User: What surface of the regulatory protein RecX from Agrobacterium fabrum is this nanobody meant to cover?

Target: MEFDGEAQAVEPTSRMLSWARNSALYRLQQRMMTEKQLRDAIMRKAREKFEDIGPAQVKALGEFAVTFAYGIKALDDTAYAEITVRSGQRSGKSKRGLAQKLQIKGVARETATAALQETNDLVAAVIFARKRAFGPYRRVEPDEKRKAKEFSAFARNGFSFEIGAKVMAMTTEEAEDILSDAPL

Starting nanobody: QVQLQESGGGLVQAGGSLRLSCAASERTFSRYTMGWYRQAPGKEREFVATIFDNGRTRYADSVKGRFTISRDNAKNTVYLQMNSLKPEDTAVYYCAAYGFVDGDYRRYWGQGTQVTVSS

The two are predicted to dock like this:
Amino acid sequence: MEFDGEAQAVEPTSRMLSWARNSALYRLQQRMMTEKQLRDAIMRKAREKFEDIGPAQVKALGEFAVTFAYGIKALDDTAYAEITVRSGQRSGKSKRGLAQKLQIKGVARETATAALQETNDLVAAVIFARKRAFGPYRRVEPDEKRKAKEFSAFARNGFSFEIGAKVMAMTTEEAEDILSDAPL
Amino acid sequence: QVQLQESGGGLVQAGGSLRLSCAASERTFSRYTMGWYRQAPGKEREFVATIFDNGRTRYADSVKGRFTISRDNAKNTVYLQMNSLKPEDTAVYYCAAYGFVDGDYRRYWGQGTQVTVSS
Repeated sequence: MEFDGEAQAVEPTSRMLSWARNSALYRLQQRMMTEKQLRDAIMRKAREKFEDIGPAQVKALGEFAVTFAYGIKALDDTAYAEITVRSGQRSGKSKRGLAQKLQIKGVARETATAALQETNDLVAAVIFARKRAFGPYRRVEPDEKRKAKEFSAFARNGFSFEIGAKVMAMTTEEAEDILSDAPL
Repeated sequence: QVQLQESGGGLVQAGGSLRLSCAASERTFSRYTMGWYRQAPGKEREFVATIFDNGRTRYADSVKGRFTISRDNAKNTVYLQMNSLKPEDTAVYYCAAYGFVDGDYRRYWGQGTQVTVSS
């Protein structure tokens, strides 16, 4: 085992670096990934691939792969966030729910905040209601138990009380007008 | 599965224009974010432009002001209008589609079309 100055610093071998570059290229051609997703995937696979790899080498390979991917312009967490937010809005996901998803994926807070500025929770809540047959999309007359269930579902899915209440009070015509005016 | 087919490539003099097209087979094309990438000889594939399902666009710095991405959802087609072409724009141009399928984020590629800009 070669030692590179500090007790915990061991440099990756040339073979490890070549593998990390090729693994990053393959992964990024197959799907869009965040910086965190790429780093984590390379580190996990490095531990599986190289029996005697040390923790410092694993970390260095993850950072090398990320640096390499930026150098070829194959990482763009801003684009990832924007695509994720657009897809989530079409699914009726709230701003709060999307912020949590982006955080889990490792998107920096400033990047996530910028992508989320374009969200419209009223539109998302109408889509959510349509999928669940809530509010203006009910198929049956609501009793108080049903109304409470609907309020709770909006809240659990990250919608404010004001938004949930507004959607529940809409007519079907009002809800459809909101959807037809949205660029979704 | 999304199938993508590019067209419109060719040879053009520096300063000229070309319009690339990418026809998609998917009925839900309007829900996809679409993009163009390019790969010059000896280089890795690089981002050129993206158009989101709501029509919003993004461009690489090297093409801003010269290239325009657009889409026609009725025809399941995305376009790249390339103006003021330079020799360094010479590359194979690839269409891409981005979609969530069953919780998995997928990227689909076309076969590419050659653009050659002569000085």

Advisor: The site is mostly helical and mixes charged and hydrophobic residues, chiefly within target Arg21 to Met32 and Phe68 to Ser91. Each chain is numbered sequentially, without an antibody scheme. All structures and binding outcomes here are computed rather than measured.

User: Is Arg58His, in CDR2, an upgrade over the starting design?

Advisor: No, it's a predicted downgrade, so the start remains the incumbent, the best design so far. Histidine is shorter and usually uncharged, but neither design docks reliably enough for contacts to explain the loss.

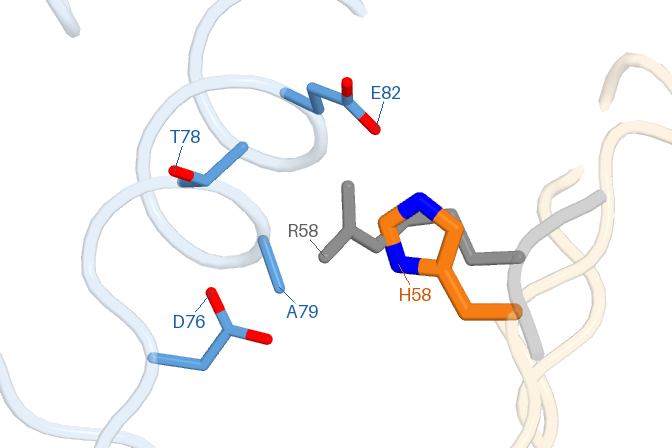
Arg58His is shown with target Asp76, Ala79 and Glu82, the old side chain in gray, the new in orange and target residues in blue. Only one of the repeated predictions is pictured each time, with dashes for its possible hydrogen bonds; the text follows the consensus of the predictions, so the two can differ.

User: Tighter or looser binding after Arg56Asn, also in CDR2?

Advisor: Looser, by prediction. A long, positive side chain becomes a short, neutral one. Charge or reach may matter, though the binder's placement is still uncertain.

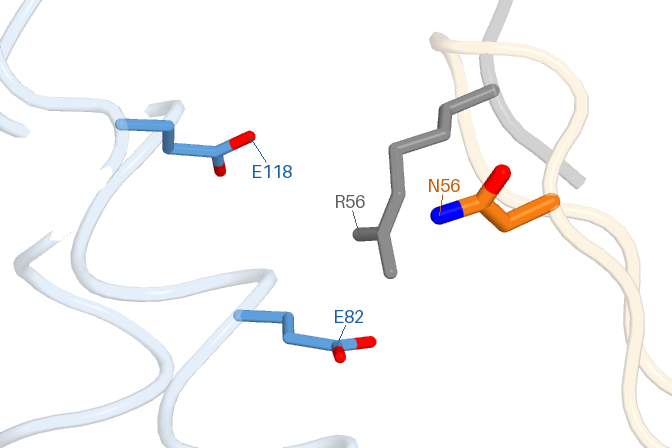
Arg56Asn is shown with target Glu82 and Glu118.

User: Which direction does binding move with Asp53Tyr in CDR2?

Advisor: Downward, as modelled. A small acid gives way to a bulky ring, with no dependable contacts to show why that hurts.

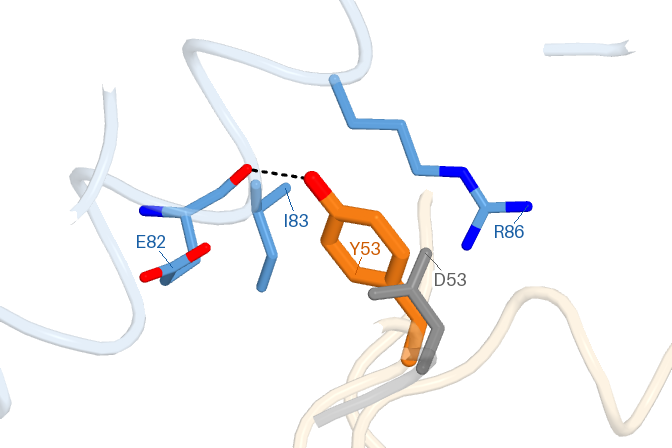
Asp53Tyr appears with target Glu82, Ile83 and Arg86, the old binder overlaid on the new pose.

User: If built, would a variant with Arg58Tyr in CDR2 and Tyr105Arg in CDR3 beat the incumbent?

Advisor: Probably not; it is expected to fall short. The docking stays unresolved, and neither mutation can be blamed alone.

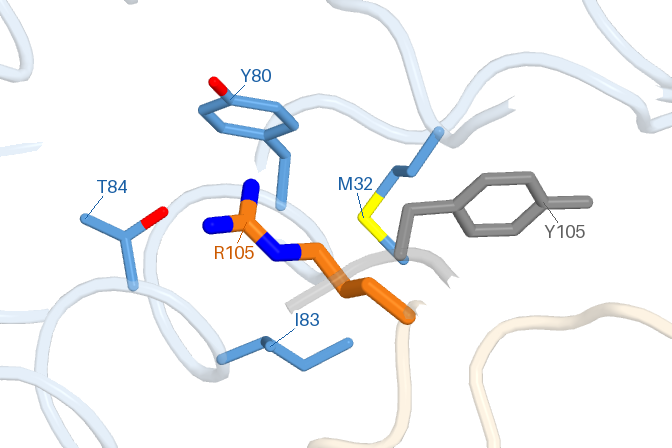
Tyr105Arg appears with target Met32, Tyr80 and Ile83, the old binder overlaid on the new pose.

User: Is Phe52Ile in CDR2 an upgrade?

Advisor: No, it's a computed downgrade. A branched aliphatic side chain replaces the ring, but without a settled pose the cause is unclear.

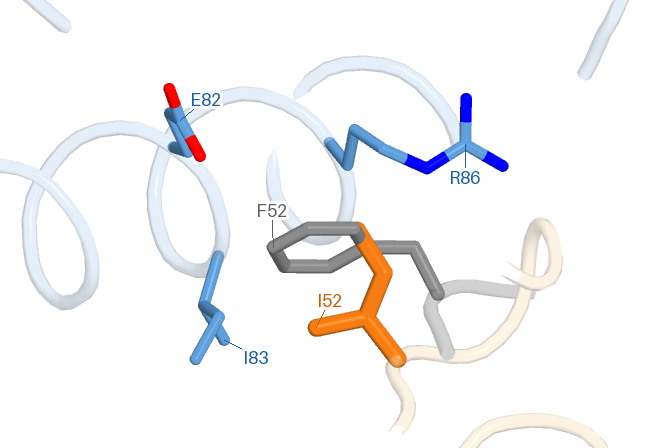
Phe52Ile is shown with target Glu82, Ile83 and Arg86.

User: Tighter or looser after Phe100His in CDR3?

Advisor: Neither, really, in the prediction, so phenylalanine stays. Its contacts are uncertain, and the more polar histidine only grazes target Lys101.

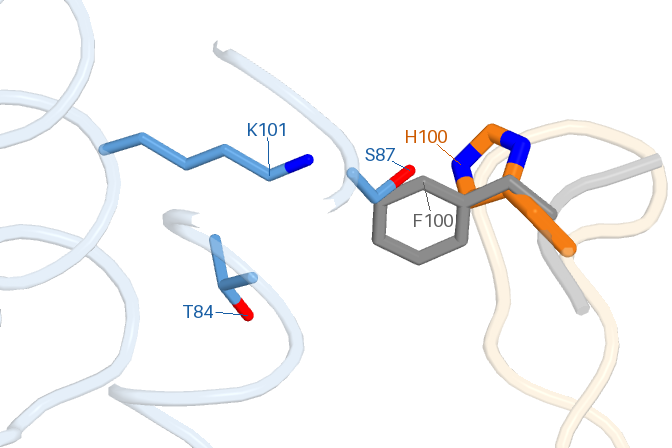
Phe100His is shown with target Thr84, Ser87 and Lys101.

User: Which way does binding move with Asn54Ile in CDR2?

Advisor: Downward, by prediction. A polar amide becomes hydrophobic, but neither version has a trustworthy placement to explain the drop.

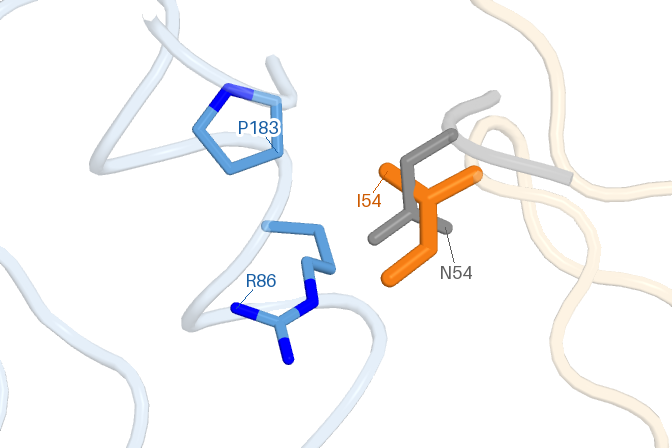
Asn54Ile is shown with target Arg86 and Pro183.

User: Would a variant with Arg107Lys in CDR3 outbind the incumbent?

Advisor: Most likely, yes; it is predicted to bind better and becomes the incumbent. The previously uncertain binder now has a defined pose. Its Lys107 hydrogen-bonds to the backbone of target Leu28, pairs backbone to backbone with target Gln30 and rests against target Arg31. The charge is unchanged, so lysine's smaller tip may simply fit better.

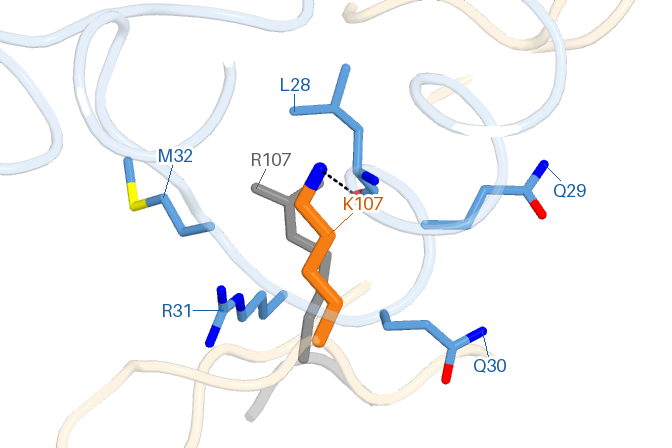
Arg107Lys is shown with target Leu28, Gln30 and Arg31.

User: Is Asn54Arg an upgrade?

Advisor: No, it's a predicted sideways move, and asparagine stays. Both residues lie against target Arg86. Arginine adds a salt bridge to target Glu118 but brings its positive charge close to that same Arg86, so the effects may cancel.

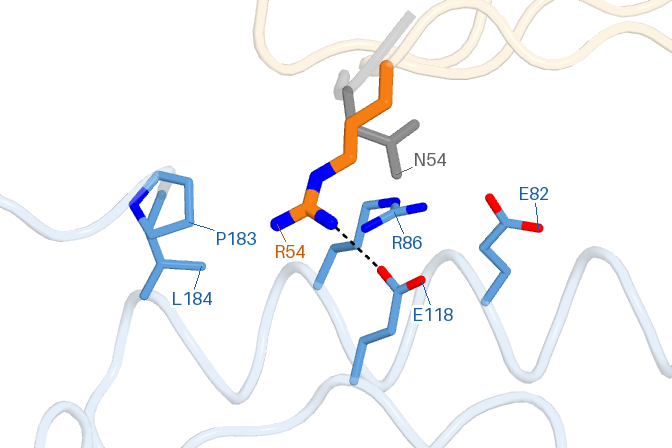
Asn54Arg is shown with target Glu82, Arg86 and Glu118.

User: Tighter or looser after Arg31Asp in CDR1 together with Phe52Leu?

Advisor: Tighter, as modelled, and both are carried forward. Binder position 31 trades a like-charge encounter with target Arg90 for a salt bridge and a backbone hydrogen bond. Where binder Phe52 touches target Ala79, Glu82 and Ile83, leucine keeps only Glu82. The charge pairing looks helpful, but this variant cannot separate the two mutations.

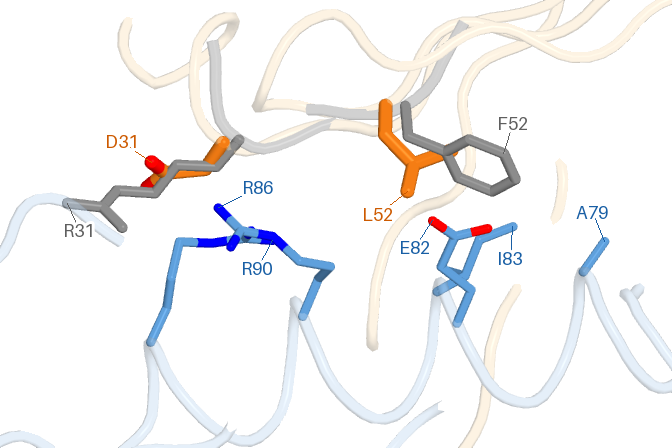
Arg31Asp and Phe52Leu are shown with target Glu82, Ile83 and Arg90.

User: Which direction does binding move with Arg56Ile?

Advisor: Steeply downward, by prediction. Binder Arg56 lies against target Glu82 and forms a salt bridge with it. Isoleucine cannot pair with an acid, which may be why the variant has no reliable pose.

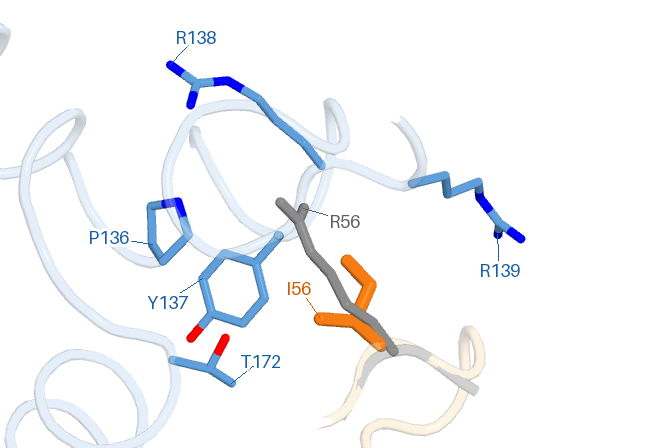
Arg56Ile appears with target Tyr137, Arg138 and Arg139, the old binder overlaid on the new pose.

User: If built, would the Phe100Lys variant beat the incumbent?

Advisor: Most likely, yes, by a slight predicted margin, so it takes over. Phenylalanine only brushes target Ser87 and Lys101, while lysine sits near the like charge of that Lys101. These contacts don't explain the gain.

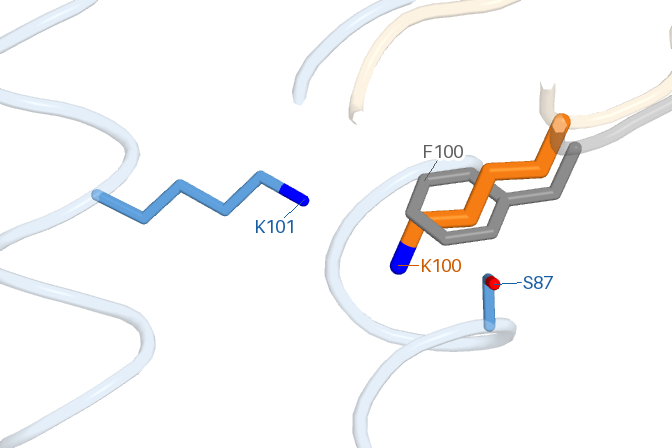
Phe100Lys is shown with target Ser87 and Lys101.

User: Is Asp53Glu with Lys107Glu an upgrade?

Advisor: No, it's a large predicted downgrade, and the docking becomes uncertain. In the incumbent, Asp53 forms salt bridges with target Arg86 and Arg90, and Lys107 grips the target's Leu28 to Met32 stretch. The longer acid, the reversed charge or both could be responsible.

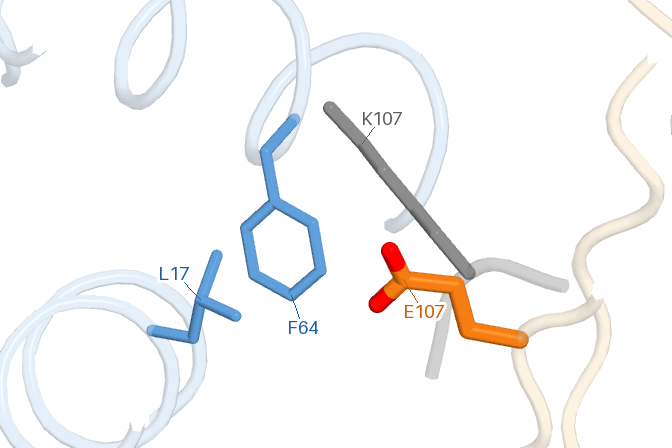
Lys107Glu appears with target Leu17 and Phe64, the old binder overlaid on the new pose.

User: Tighter or looser after Asp53Trp with Arg56Tyr?

Advisor: Far looser, as computed. The binder loses salt bridges from Asp53 to target Arg86 and Arg90, and from Arg56 to target Glu82 and Glu118. It docks differently, with tryptophan against target Met32, Ala74, Asp76 and Ala79, and tyrosine against target Leu25 and Ile72. Together, the rings seem poor substitutes for matched charges.

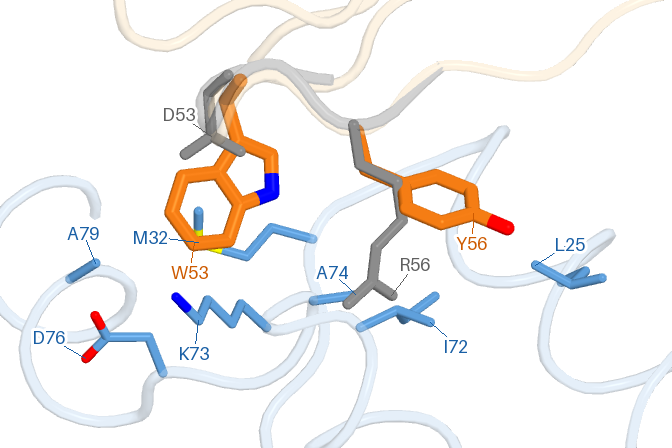
Asp53Trp and Arg56Tyr appear with target Leu25, Met32 and Ile72, the old binder overlaid on the new pose.

User: Which way does binding move with Lys107Phe?

Advisor: Downward, in the prediction. Phenylalanine keeps the backbone pairing with target Gln30 and the packing along target Gln30 to Met32, but cannot donate lysine's hydrogen bond to target Leu28. That plausibly contributes, although contacts also shift elsewhere, with binder Arg56 losing target Glu118.

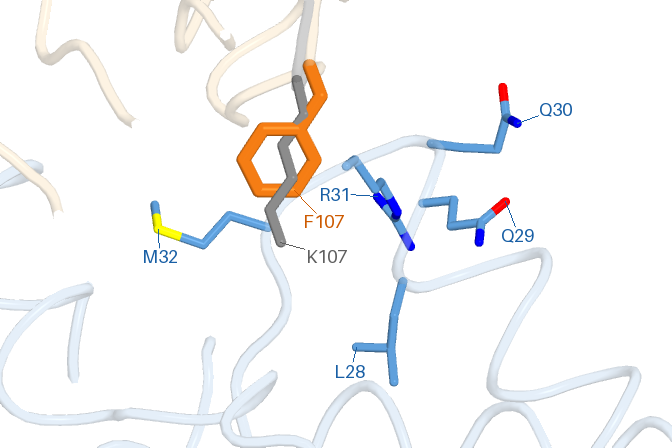
Lys107Phe is shown with target Leu28, Gln30 and Met32.

User: Would the Asp31Lys variant outbind the incumbent?

Advisor: Probably not; they are predicted to be even, so aspartate stays. Lysine still touches target Arg90, but like charges replace the salt bridge and the backbone hydrogen bond goes. Either those bonds matter little, or a new backbone hydrogen bond from binder Gly103 to target Lys101 compensates.

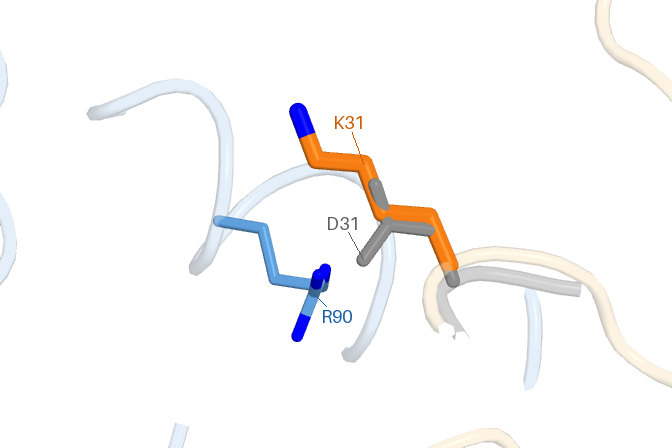
Asp31Lys is shown with target Arg90.

User: Is Arg56Ile an upgrade now that the binder carries Lys100?

Advisor: No, it's again a large predicted downgrade. The arginine's salt bridges to target Glu82 and Glu118 go, and no convincing pose remains. With Arg56Asn also unfavorable, this position appears to need a long, positive side chain.

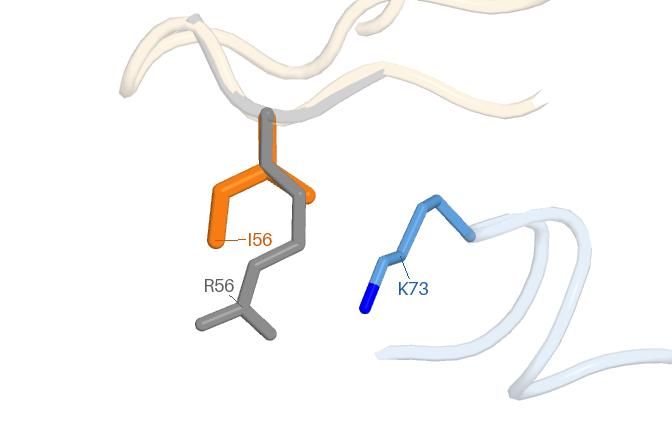
Arg56Ile appears with target Lys73, the old binder overlaid on the new pose.

User: Tighter or looser after Tyr105Gly?

Advisor: Tighter, by prediction, making this the incumbent. Glycine gives up the ring's packing against target Tyr80, Ile83 and Thr84 but keeps the backbone pairing with target Met32. Binder Leu52 and Tyr98 now reach target Ile83, and binder Ser30 replaces Asp31 in hydrogen-bonding to target Arg90, while binder Arg58 loses its bridge to target Asp76. Removing the ring may let the loops settle more comfortably.

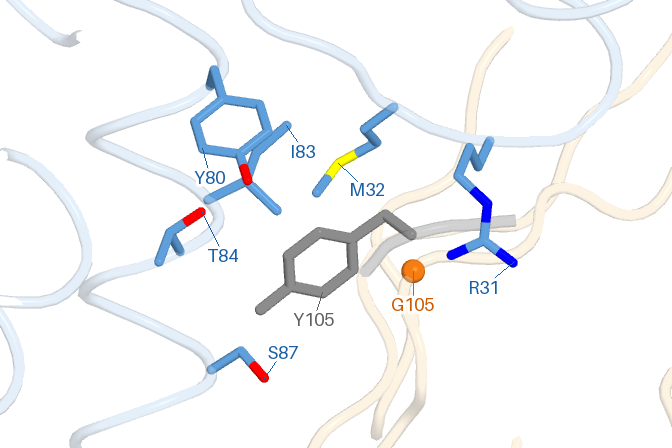
Tyr105Gly is shown with target Met32, Tyr80, Ile83 and Thr84.

User: Which design comes out best overall?

Advisor: The one carrying Arg31Asp, Phe52Leu, Phe100Lys, Tyr105Gly and Arg107Lys. It has a confidently modelled interface and is predicted to bind far better than the start.

Final nanobody: QVQLQESGGGLVQAGGSLRLSCAASERTFSDYTMGWYRQAPGKEREFVATILDNGRTRYADSVKGRFTISRDNAKNTVYLQMNSLKPEDTAVYYCAAYGKVDGDGRKYWGQGTQVTVSS

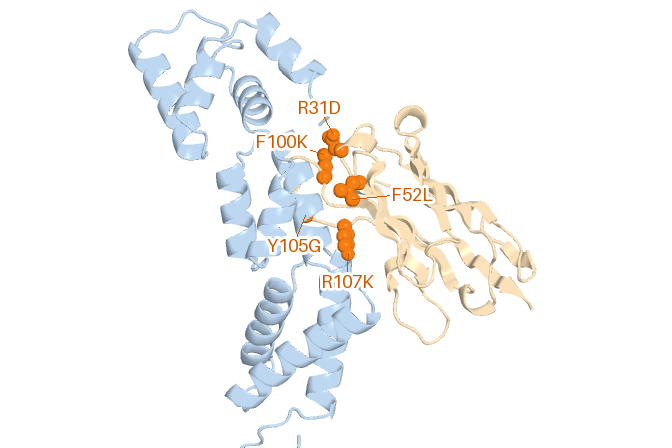
The final complex shows the target in pale blue and the binder in pale orange, with mutated side chains as orange spheres.

User: What does this target want from a binder?

Advisor: The predictions favor matched charges in CDR2: a short acid at binder position 53 for target Arg86 and Arg90, arginine at 56 for target Glu82 and Glu118, and arginine at 58, also for Glu82.

In CDR3, they favor lysine at 107, bonding to the target backbone at Leu28 and Gln30, and glycine over tyrosine at 105, pairing with target Met32. Binder Leu52 and Tyr98 supply hydrophobic cover for target Ile83. Binder Asp102 and framework Glu44 form salt bridges with target Lys131 and Arg21 respectively, though no variant tests them.

Binder positions 31 and 100 look tolerant. The predictions argue against removing Arg56, placing isoleucine at 52 or 54, putting an aromatic ring at 53, or exchanging Lys107 for arginine or phenylalanine.